Binder design against a Streptomyces DUF4440 domain-containing protein

The target was a DUF4440 domain-containing protein from Streptomyces.

Target sequence: MASPNIEAIQRSYAGFRTGDPDGLLSAMHPDVEWVHPDGLEKYGLGGTKLGHDGVRAFLARVPAVLGGMRLEPREFIEQGDRVVVFGTRQVTSLSGRTATLDFVHSWTMRDGKATRVEDIFDTVVFNELLDS

Starting minibinder sequence: SKKGKKQILPLYLPEVGPDGVVPHFVYLEVYEEDGLDDEVEELQELVEELRAAARRREENGGEEEDTREVRRLFRKIKRLVRRIRRKLARR

This is the structural model for those sequences.
């Protein structure tokens, strides 16, 4: 039986899957920190984006950088207000090449919504895919 | 060169593939002078229909009828995007 935090996070992933930004944002506080590795800064995708507007700006940038992404969350580990998600994703470049990458998403929750979501992964493979 | 206001359409299009739903990304830059207002409006309406169909599919557990509808709308959108891109390329 999944916790309320895990259920909210799973709804956010479903929003991403269905191309629905409101669904993705449904699990996030208005003050959320949306965090990606500094190695993505050259694409305009790195560092911390703030609030729903920051998340929307991030999401608006992604189609200019990537051709697609399948996200497969596989393992959810919850302790208190933290949920750490391990999974894989298939990333498609604008030229149609694909790579499979491991990811870790670190969620920090308050009152059933995230105050911080951090995407942690090896940017070398990501950058090599996009450089080809 | 481009004149007038620019409209940027960053699109997330749910595609049902063999291993599940994959958001396919489309990025369009359309200027007012391109004369594509009707096509852009049609595209935005179809994207909302596709998103709704994808949500119904998710809620219903991936049933065959819902999957066919998502695929139908996805193909219709892809044809419209190709048409818009051809018109943009002619200027």
């Amino acid at each position: 039986m999944a916790s309320p935090n895990i259920e909210a996070i799973q709804r956010s992933y479903a929003g991403f899957r269905t191309g629905d930004p409101d669904g993705l944002l449904s699990a996030m506080h208005p003050d959320v920190e949306w965090v990606h590795p500094d190695g993505l800064e050259k694409y305009g995708l790195g560092g911390t984006k703030l609030g729903h507007d920051g998340v929307r700006a991030f999401l608006a940038r992604v189609p200019a950088v990537l051709g697609g992404m399948r996200l497969e969350p596989r393992e959810f580990i919850e302790q208190g207000d933290r949920v750490v998600v391990f999974g894989t994703r298939q990333v498609t470049s604008l030229s149609g090449r694909t790579a499979t990458l491991d990811f870790v998403h670190s969620w920090t929750m308050r009152d059933g919504k995230a105050t911080r979501v951090e995407d942690i992964f090896d940017t070398v493979v990501f950058n090599e895919l996009l450089d080809s | 060169s481009k004149k007038g206001k620019k409209q940027i359409l960053p699109l997330y299009l749910p595609e049902v593939g063999p291993d599940g739903v994959v958001p396919h990304f489309v990025y369009l830059e359309v200027y007012e002078e391109d004369g594509l207002d009707d096509e852009v409006e049609e595209l935005q309406e179809l994207v909302e229909e596709l998103r709704a169909a994808a949500r119904r599919r998710e809620e219903n557990g991936g049933e065959e009828e819902d999957t066919r509808e998502v695929r139908r709308l996805f193909r219709k959108i892809k044809r419209l995007v190709r048409r818009i891109r051809r018109k943009l390329a002619r200027r």

All structures and outcomes here were computed rather than measured, with each effect judged from a predicted interface.

1. The first mutant changed binder Phe25 to Gly and Tyr27 to Met, both on the second strand. Phe25 had lain against target Phe16, Val62, Pro63 and Leu66 through Met69, with a backbone hydrogen bond to Gly67, while Tyr27 had covered target Pro63 and Ala64. The mutant was expected to be a far weaker binder than its parent, the starting design. No reliable complex emerged. Losing both rings probably removed much nonpolar contact, and glycine may have loosened the strand.

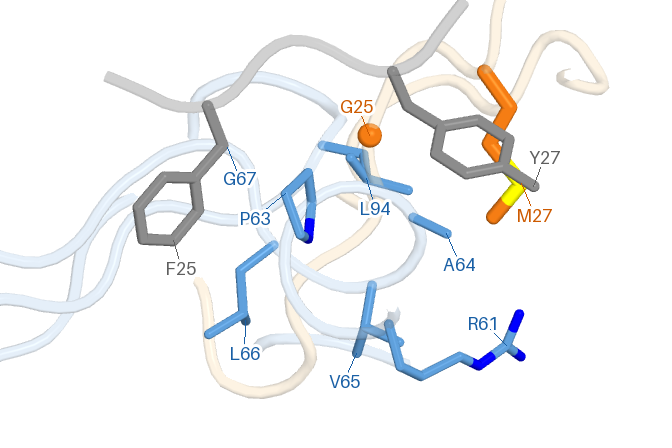
Phe25 to Gly and Tyr27 to Met are overlaid on the parent's pose near target Pro63, Ala64 and Gly67, with old side chains gray, new ones orange and target residues blue. These views use one predicted model apiece and draw its polar contacts as dashes; the discussion ignores those that don't recur across predictions.

2. Binder Val21 to Ile, on the second strand, came with Glu58 to Pro, in the first helix. Both old residues had met target Arg17, the glutamate through a salt bridge. The prediction was for much weaker binding, with no dependable placement on the target. Proline lacks the backbone NH that a helix needs, making it a plausible cause, though the swaps were not separated.

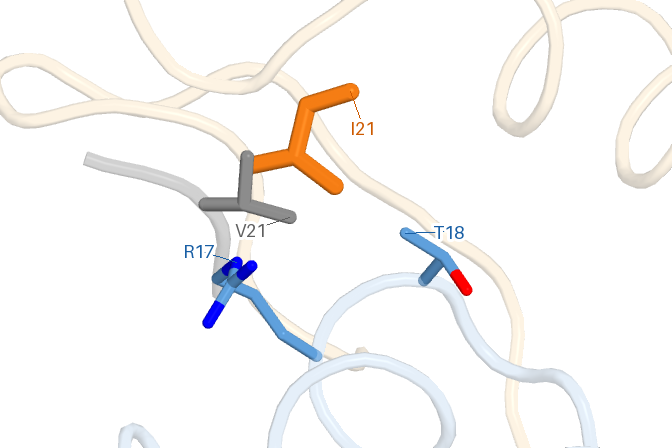
Val21 to Ile is shown beside target Arg17 and Thr18.

3. In the binder's first helix, Ala54 to Leu and Glu58 to Asn replaced residues that had touched target Thr18 and Arg17, respectively. A far weaker binder was expected, and its position was uncertain. Leucine may have been too bulky where a methyl group had sat between helix and target.

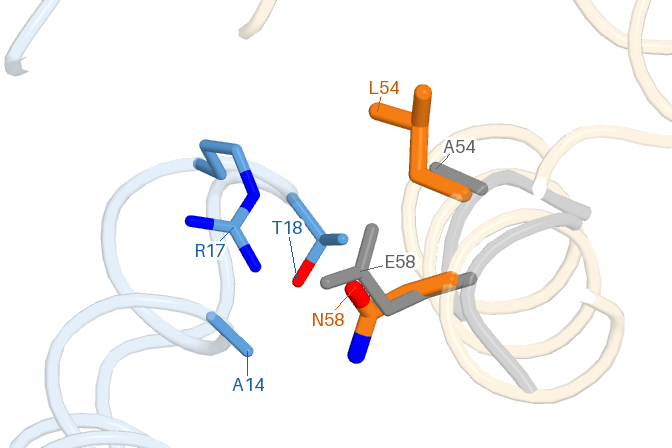
Ala54 to Leu and Glu58 to Asn are overlaid on the parent's pose near target Ala14, Arg17 and Thr18.

4. Binder Pro14 to Gln, on the first strand, was paired with Tyr27 to Phe. The proline had rested on target Thr18, and the tyrosine on target Pro63 and Ala64. Predicted binding fell steeply, leaving no trustworthy pose. Proline's rigidity or tyrosine's hydroxyl might have mattered, but the contacts did not settle the question.

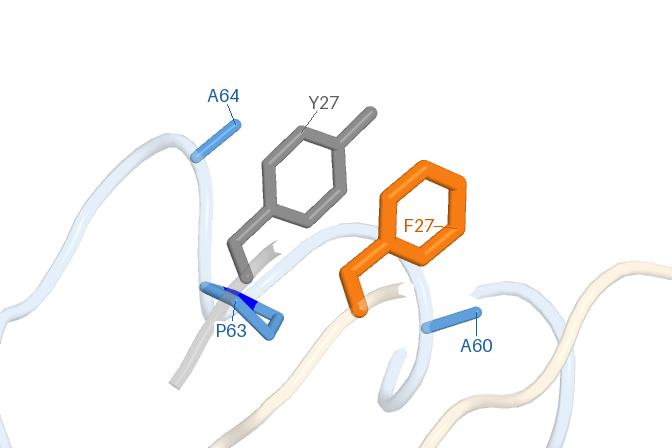
Tyr27 to Phe appears with target Ala60, Pro63 and Ala64.

5. The next binder swaps were Pro10 to Leu and Glu63 to Asp. Pro10, on the first strand, had sat against target Ala60 and Pro63, whereas Glu63 lay in a loop without lasting target contact. This mutant was expected to bind far more weakly and could not be placed reliably. The larger leucine may have crowded the target helix.

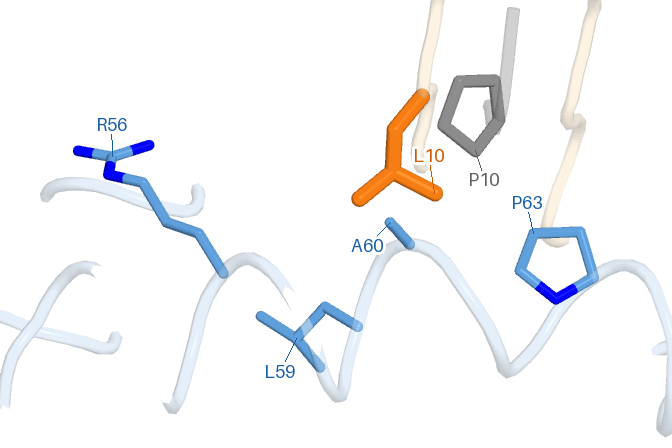
Pro10 to Leu is shown near target Leu59, Ala60 and Pro63.

6. Arg51 to His and Glu58 to Gln altered the binder's first helix. Arg51 had touched target Gly19 and hydrogen-bonded to its backbone, and Glu58 had paired with target Arg17. The result was a much weaker predicted binder, with no well-defined complex. Histidine, being shorter than arginine, perhaps could not reach that backbone.

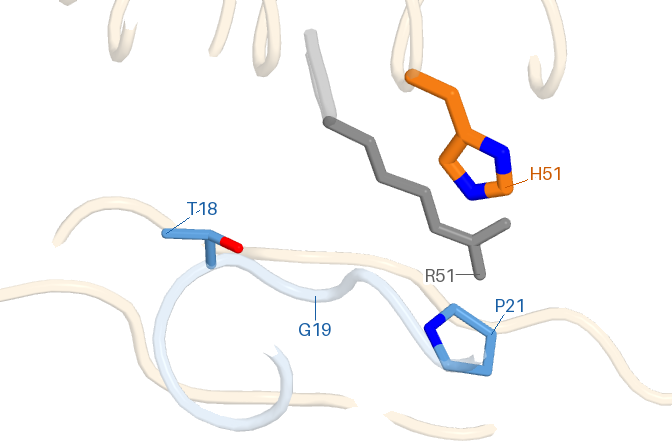
Arg51 to His appears beside target Thr18, Gly19 and Pro21.

7. Binder Val22 to Asp, on the second strand, accompanied Ala54 to Leu. The valine had leaned on target Arg70, and the alanine on target Thr18. Binding was expected to be far weaker. With no reliable pose, there was no evidence that the aspartate paired with the arginine. Aspartate's poor fit to strands or leucine's bulk could have been responsible.

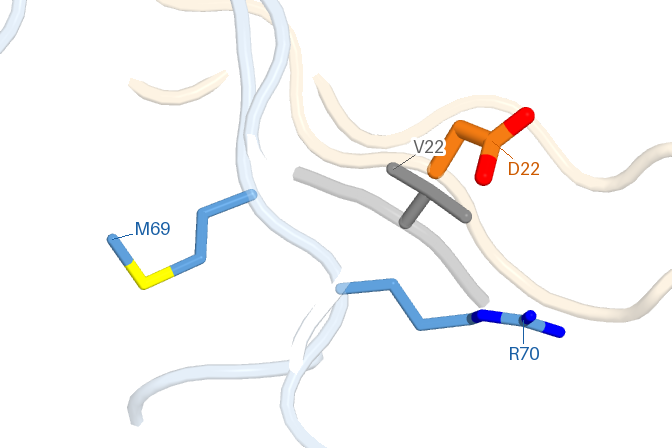
Val22 to Asp is overlaid on the parent's pose beside target Met69 and Arg70.

8. On the binder's second strand, Val21 to Gln and Pro23 to Ile replaced residues that had contacted target Arg17 and Phe16, respectively. This mutant was expected to be a far stronger binder and became the parent. Gln21 kept the contact with target Arg17 and hydrogen-bonded to its backbone. Ile23 lay against target Phe16 and Arg17 and made a backbone-to-backbone hydrogen bond with Met69, although binder Asp19 stopped resting on target Arg70. Replacing proline frees a backbone NH, so better pairing with the target strand was a likely contributor.

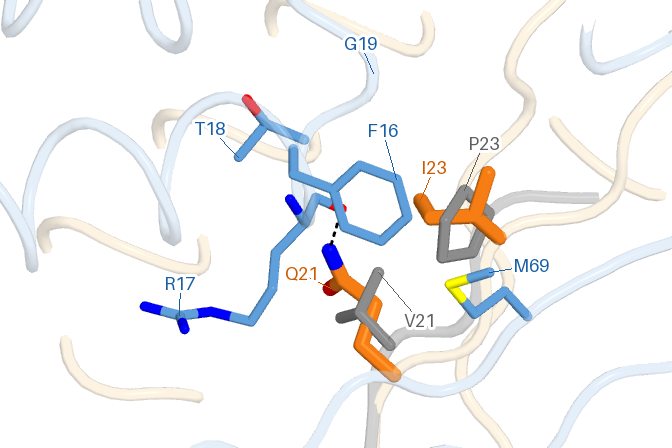
Val21 to Gln and Pro23 to Ile are shown with target Phe16, Arg17 and Met69.

9. Binder Pro10 to Tyr was combined with Asp19 to Ser, in the loop between the strands. Pro10 had touched target Ala60 and Pro63, and the Asp19 backbone had hydrogen-bonded to target Arg70. Against the new parent, much weaker binding was predicted. The binder took a different pose, with Tyr10 lying on target Glu78 and bonding to it backbone to backbone, while Ser19 had no lasting partner. The large ring may not have fitted the original site.

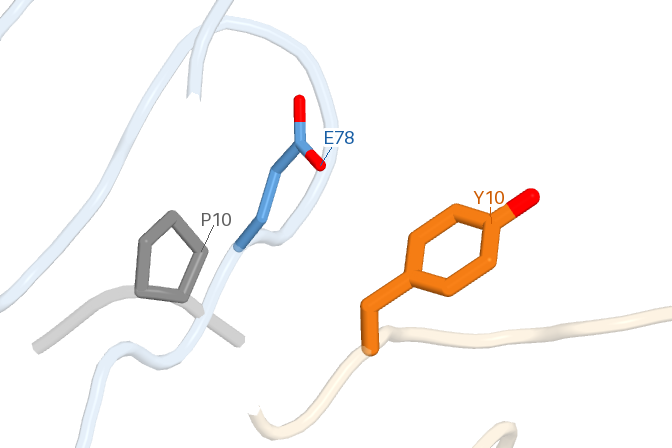
Pro10 to Tyr appears beside target Glu78, with the parent overlaid on the mutant's pose.

10. Binder Pro10 to Ala came with Gln21 to Val, which restored the starting residue there. Pro10 had met target Ala60 and Pro63, and Gln21 had touched and hydrogen-bonded to target Arg17. A stronger binder was expected, and this mutant became the parent. Ala10 kept proline's partners, Val21 touched Arg17 without the hydrogen bond, and binder Arg51 gained contact with target Asp20. The glutamine's bond thus seemed dispensable, and a small residue seemed to suit position 10, but the contacts did not clearly explain the gain.

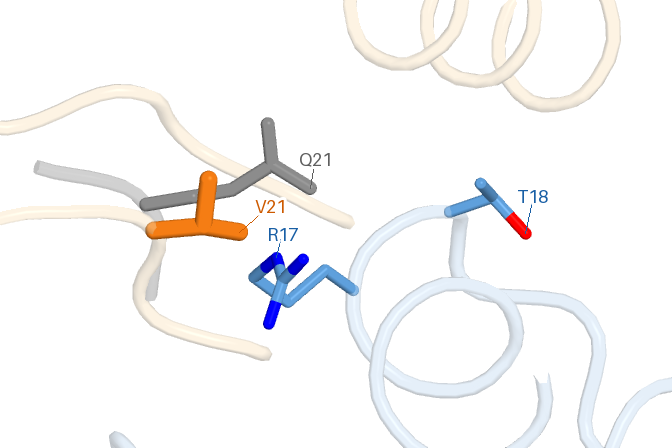
Gln21 to Val is shown beside target Arg17 and Thr18.

11. The binder next received Ala10 to Lys and Arg51 to Ser. Ala10 had faced target Ala60 and Pro63, while Arg51 had touched target Gly19 and Asp20 and bonded to the Gly19 backbone. Expected binding dropped sharply. In a changed pose, Lys10 made a backbone hydrogen bond with target Glu78, and Ser51 bonded to target Glu118. Added bulk at position 10, lost reach at 51, or both may have disfavored the original site.

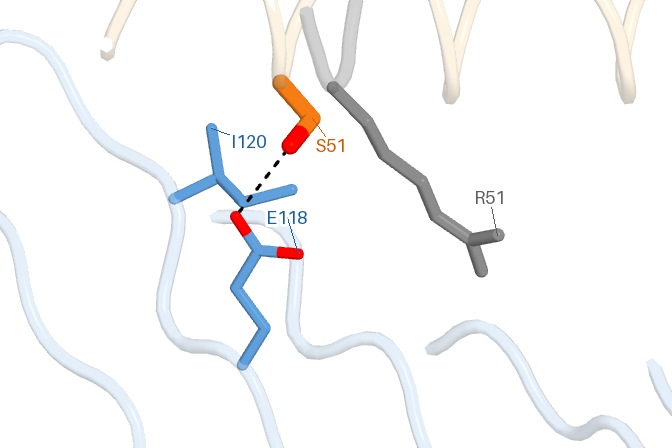
Arg51 to Ser appears near target Glu118 and Ile120, with the parent overlaid on the mutant's pose.

12. Ile23 to Pro and His24 to Phe changed neighbors on the binder's second strand. Ile23 had contacted target Phe16 and Arg17 and bonded to the Met69 backbone, whereas His24 had only grazed target Gly67 and Gly68. The mutant was expected to be a much weaker binder. Pro23 still touched Phe16 and Arg17 but lacked the backbone bond, and Phe24 made little contact. Binder Arg51 and Glu58 also lost packing against target Asp20 and Arg17, respectively. Together with mutant 8, this suggested that the backbone NH at position 23 mattered.

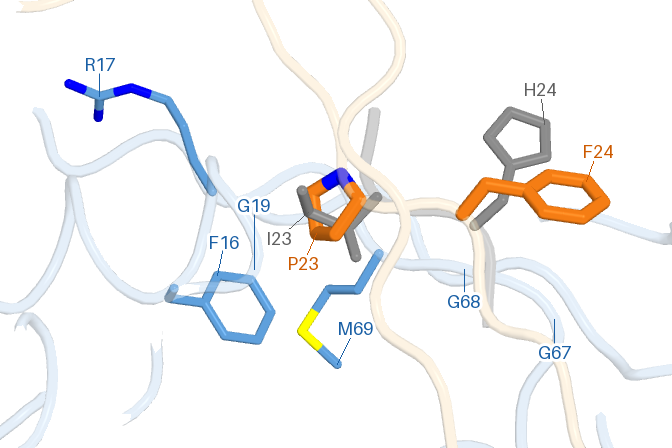
Ile23 to Pro and His24 to Phe are shown with target Phe16, Arg17, Gly67 and Met69.

13. Binder Val22 to Lys was paired with Ile23 to Val. Val22 had rested on target Arg70, and Ile23 had engaged target Phe16, Arg17 and Met69. Predicted binding was about the same, so the parent stayed. Val23 preserved those contacts, including the backbone bond, and Lys22 hydrogen-bonded to target Thr92. Binder Phe25 gained target Phe16, while the packing of binder Glu58 shifted from target Arg17 to Thr18. A smaller branched residue apparently sufficed at position 23 when strand pairing survived.

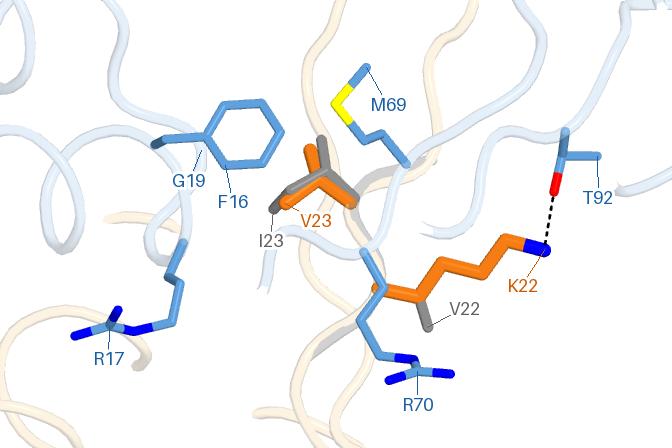
Val22 to Lys and Ile23 to Val appear with target Phe16, Met69, Arg70 and Thr92.

14. Leu11 to Met and Phe25 to Trp altered both binder strands. Leu11 had only brushed target Pro63, while Phe25 had nestled among target Val62, Pro63 and Leu66 through Met69. A far weaker binder was predicted. Met11 had no steady partner, and Trp25 lay instead against target Phe16, Gly19, Leu24 and Leu59, without the backbone bond to Gly67. Binder Ala10 and Tyr12 lost target Ala60 and Phe16, respectively. Tryptophan was probably too large for phenylalanine's niche.

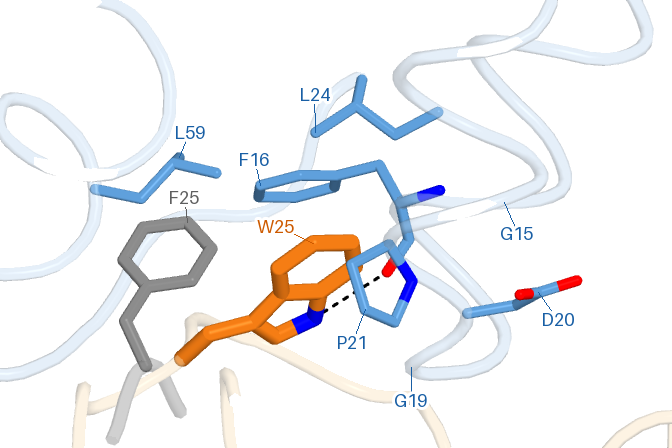
Phe25 to Trp appears near target Phe16, Gly19, Leu24 and Leu59, with the parent overlaid on the mutant's pose.

15. Binder Val21 to Ile accompanied Phe25 to Val. Val21 had touched target Arg17, and Phe25 had spanned the target's helix and strand from Val62 to Met69. This mutant was expected to bind much more weakly. Ile21 still met Arg17. Val25 kept target Pro63, Leu66 and the Gly67 backbone bond but lost Val62, Gly68 and Met69. Strand pairing here seemed insufficient without a side chain large enough to fill the site.

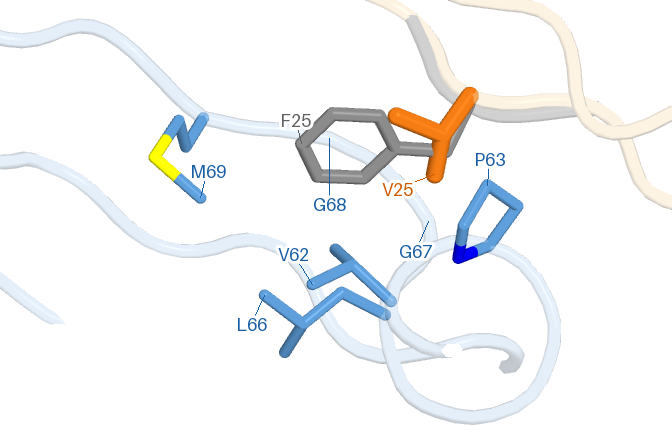
Phe25 to Val is shown among target Val62, Pro63 and Leu66 through Met69.

16. The binder's first strand received Leu11 to Glu and Tyr12 to Ser. Leu11 had made slight contact with target Pro63. Tyr12 had lain among target Phe16, Gly19, Pro21, Leu59 and Pro63, hydrogen-bonding to the Leu59 backbone. Far weaker binding was expected, and no convincing complex formed in the prediction. Serine has a hydroxyl but probably lacked tyrosine's reach and nonpolar surface.

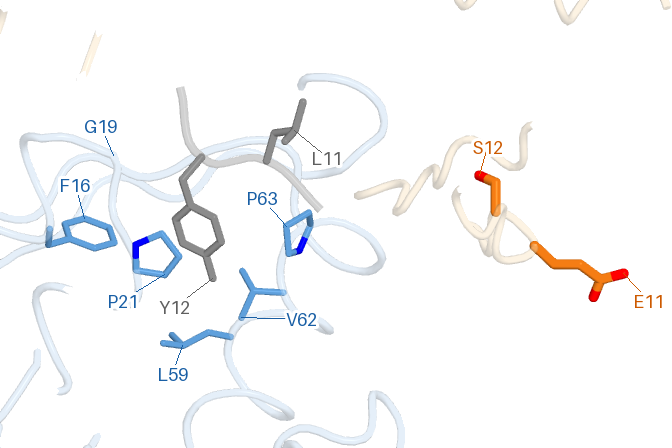
Leu11 to Glu and Tyr12 to Ser are overlaid on the parent's pose near target Phe16, Leu59 and Pro63.

17. Binder Asp19 to Glu came with Glu58 to Gln. Asp19 had skimmed target Arg70 and Glu72, and Glu58 had lain against target Arg17 in a salt bridge. Expected binding was essentially unchanged, and the parent was kept. Glu19 formed a salt bridge and a backbone hydrogen bond with Arg70, while Gln58 touched target Ala14 and bonded to its backbone. Either these polar contacts mattered little, or gains offset losses.

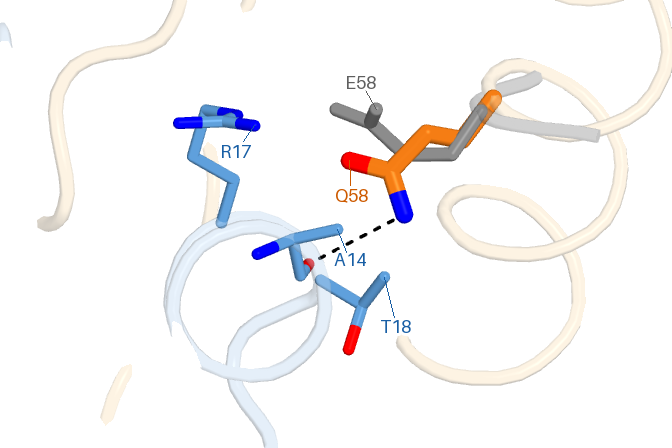
Glu58 to Gln appears with target Ala14, Arg17 and Thr18.

18. In the binder's first helix, Arg55 to Leu and Glu58 to Tyr replaced a contact with target Thr18 and the salt bridge to target Arg17. The mutant was expected to bind about as well as the parent and was not carried forward. Leu55 scarcely reached Thr18, Tyr58 covered target Ala14 and Thr18, and binder Phe25 gained target Phe16. The salt bridge again seemed replaceable, suggesting that its loss alone did not explain mutants 2, 3 and 6.

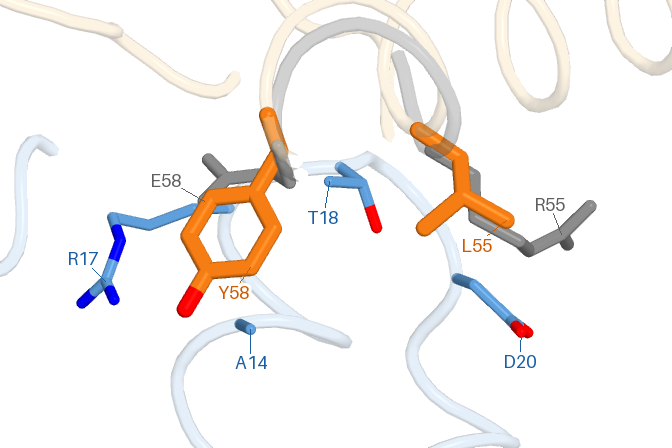
Arg55 to Leu and Glu58 to Tyr are shown with target Ala14, Arg17, Thr18 and Asp20.

19. Tyr12 to Asn and Pro14 to Asp changed the binder's first strand. Tyr12 had occupied the patch around target Phe16, Leu59 and Pro63, and Pro14 had rested on target Thr18 and Gly19. A much weaker binder was expected, and its placement was unresolved. As in mutant 16, a small polar residue probably could not replace the ring, though Asp14 may have contributed.

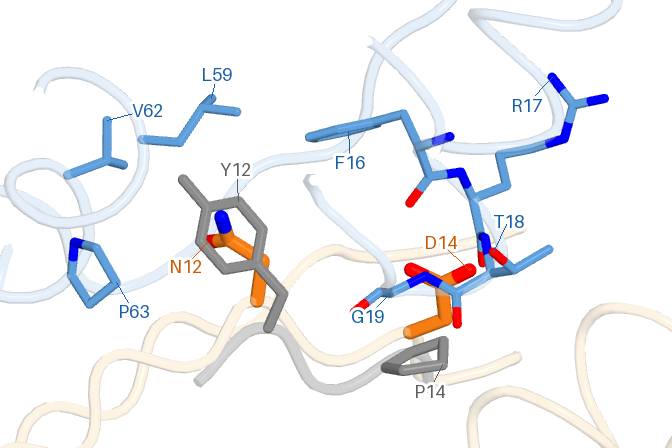
Tyr12 to Asn and Pro14 to Asp are overlaid on the parent's pose near target Phe16, Thr18, Gly19 and Leu59.

The best design overall was mutant 10, which differed from the start by Pro10 to Ala and Pro23 to Ile. It had a confidently modelled interface and was expected to be a far stronger binder than the starting design.

Final sequence: SKKGKKQILALYLPEVGPDGVVIHFVYLEVYEEDGLDDEVEELQELVEELRAAARRREENGGEEEDTREVRRLFRKIKRLVRRIRRKLARR

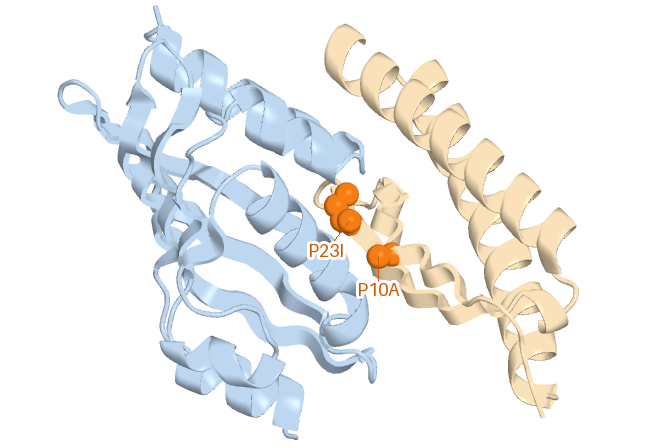
The whole final complex is shown with the target pale blue, the binder pale orange and the side chains that differ from the start as orange spheres.

For this target, the predictions favored a binder strand that paired through positions 23 and 25 with the backbone of target Met69 and Gly67. Binder position 23 suited isoleucine or valine rather than proline. Position 25 suited phenylalanine, with glycine and valine apparently too small and tryptophan too large. On the neighboring strand, the predictions favored Tyr12 over small polar residues for the patch around target Phe16 and Leu59. They also favored a small residue such as alanine at position 10, against target Ala60 and Pro63, over leucine, tyrosine or lysine.

Near target Thr18 and Gly19, keeping the binder's rigid Pro14, long Arg51 and small Ala54 appeared safest, as did keeping its Tyr27 over target Pro63 and Ala64. Binder positions 19, 21, 22, 55 and 58 allowed some variation, although aspartate at 22 and proline in the helix looked worth avoiding. Because every mutant carried two swaps, these preferences for single positions remained inferences.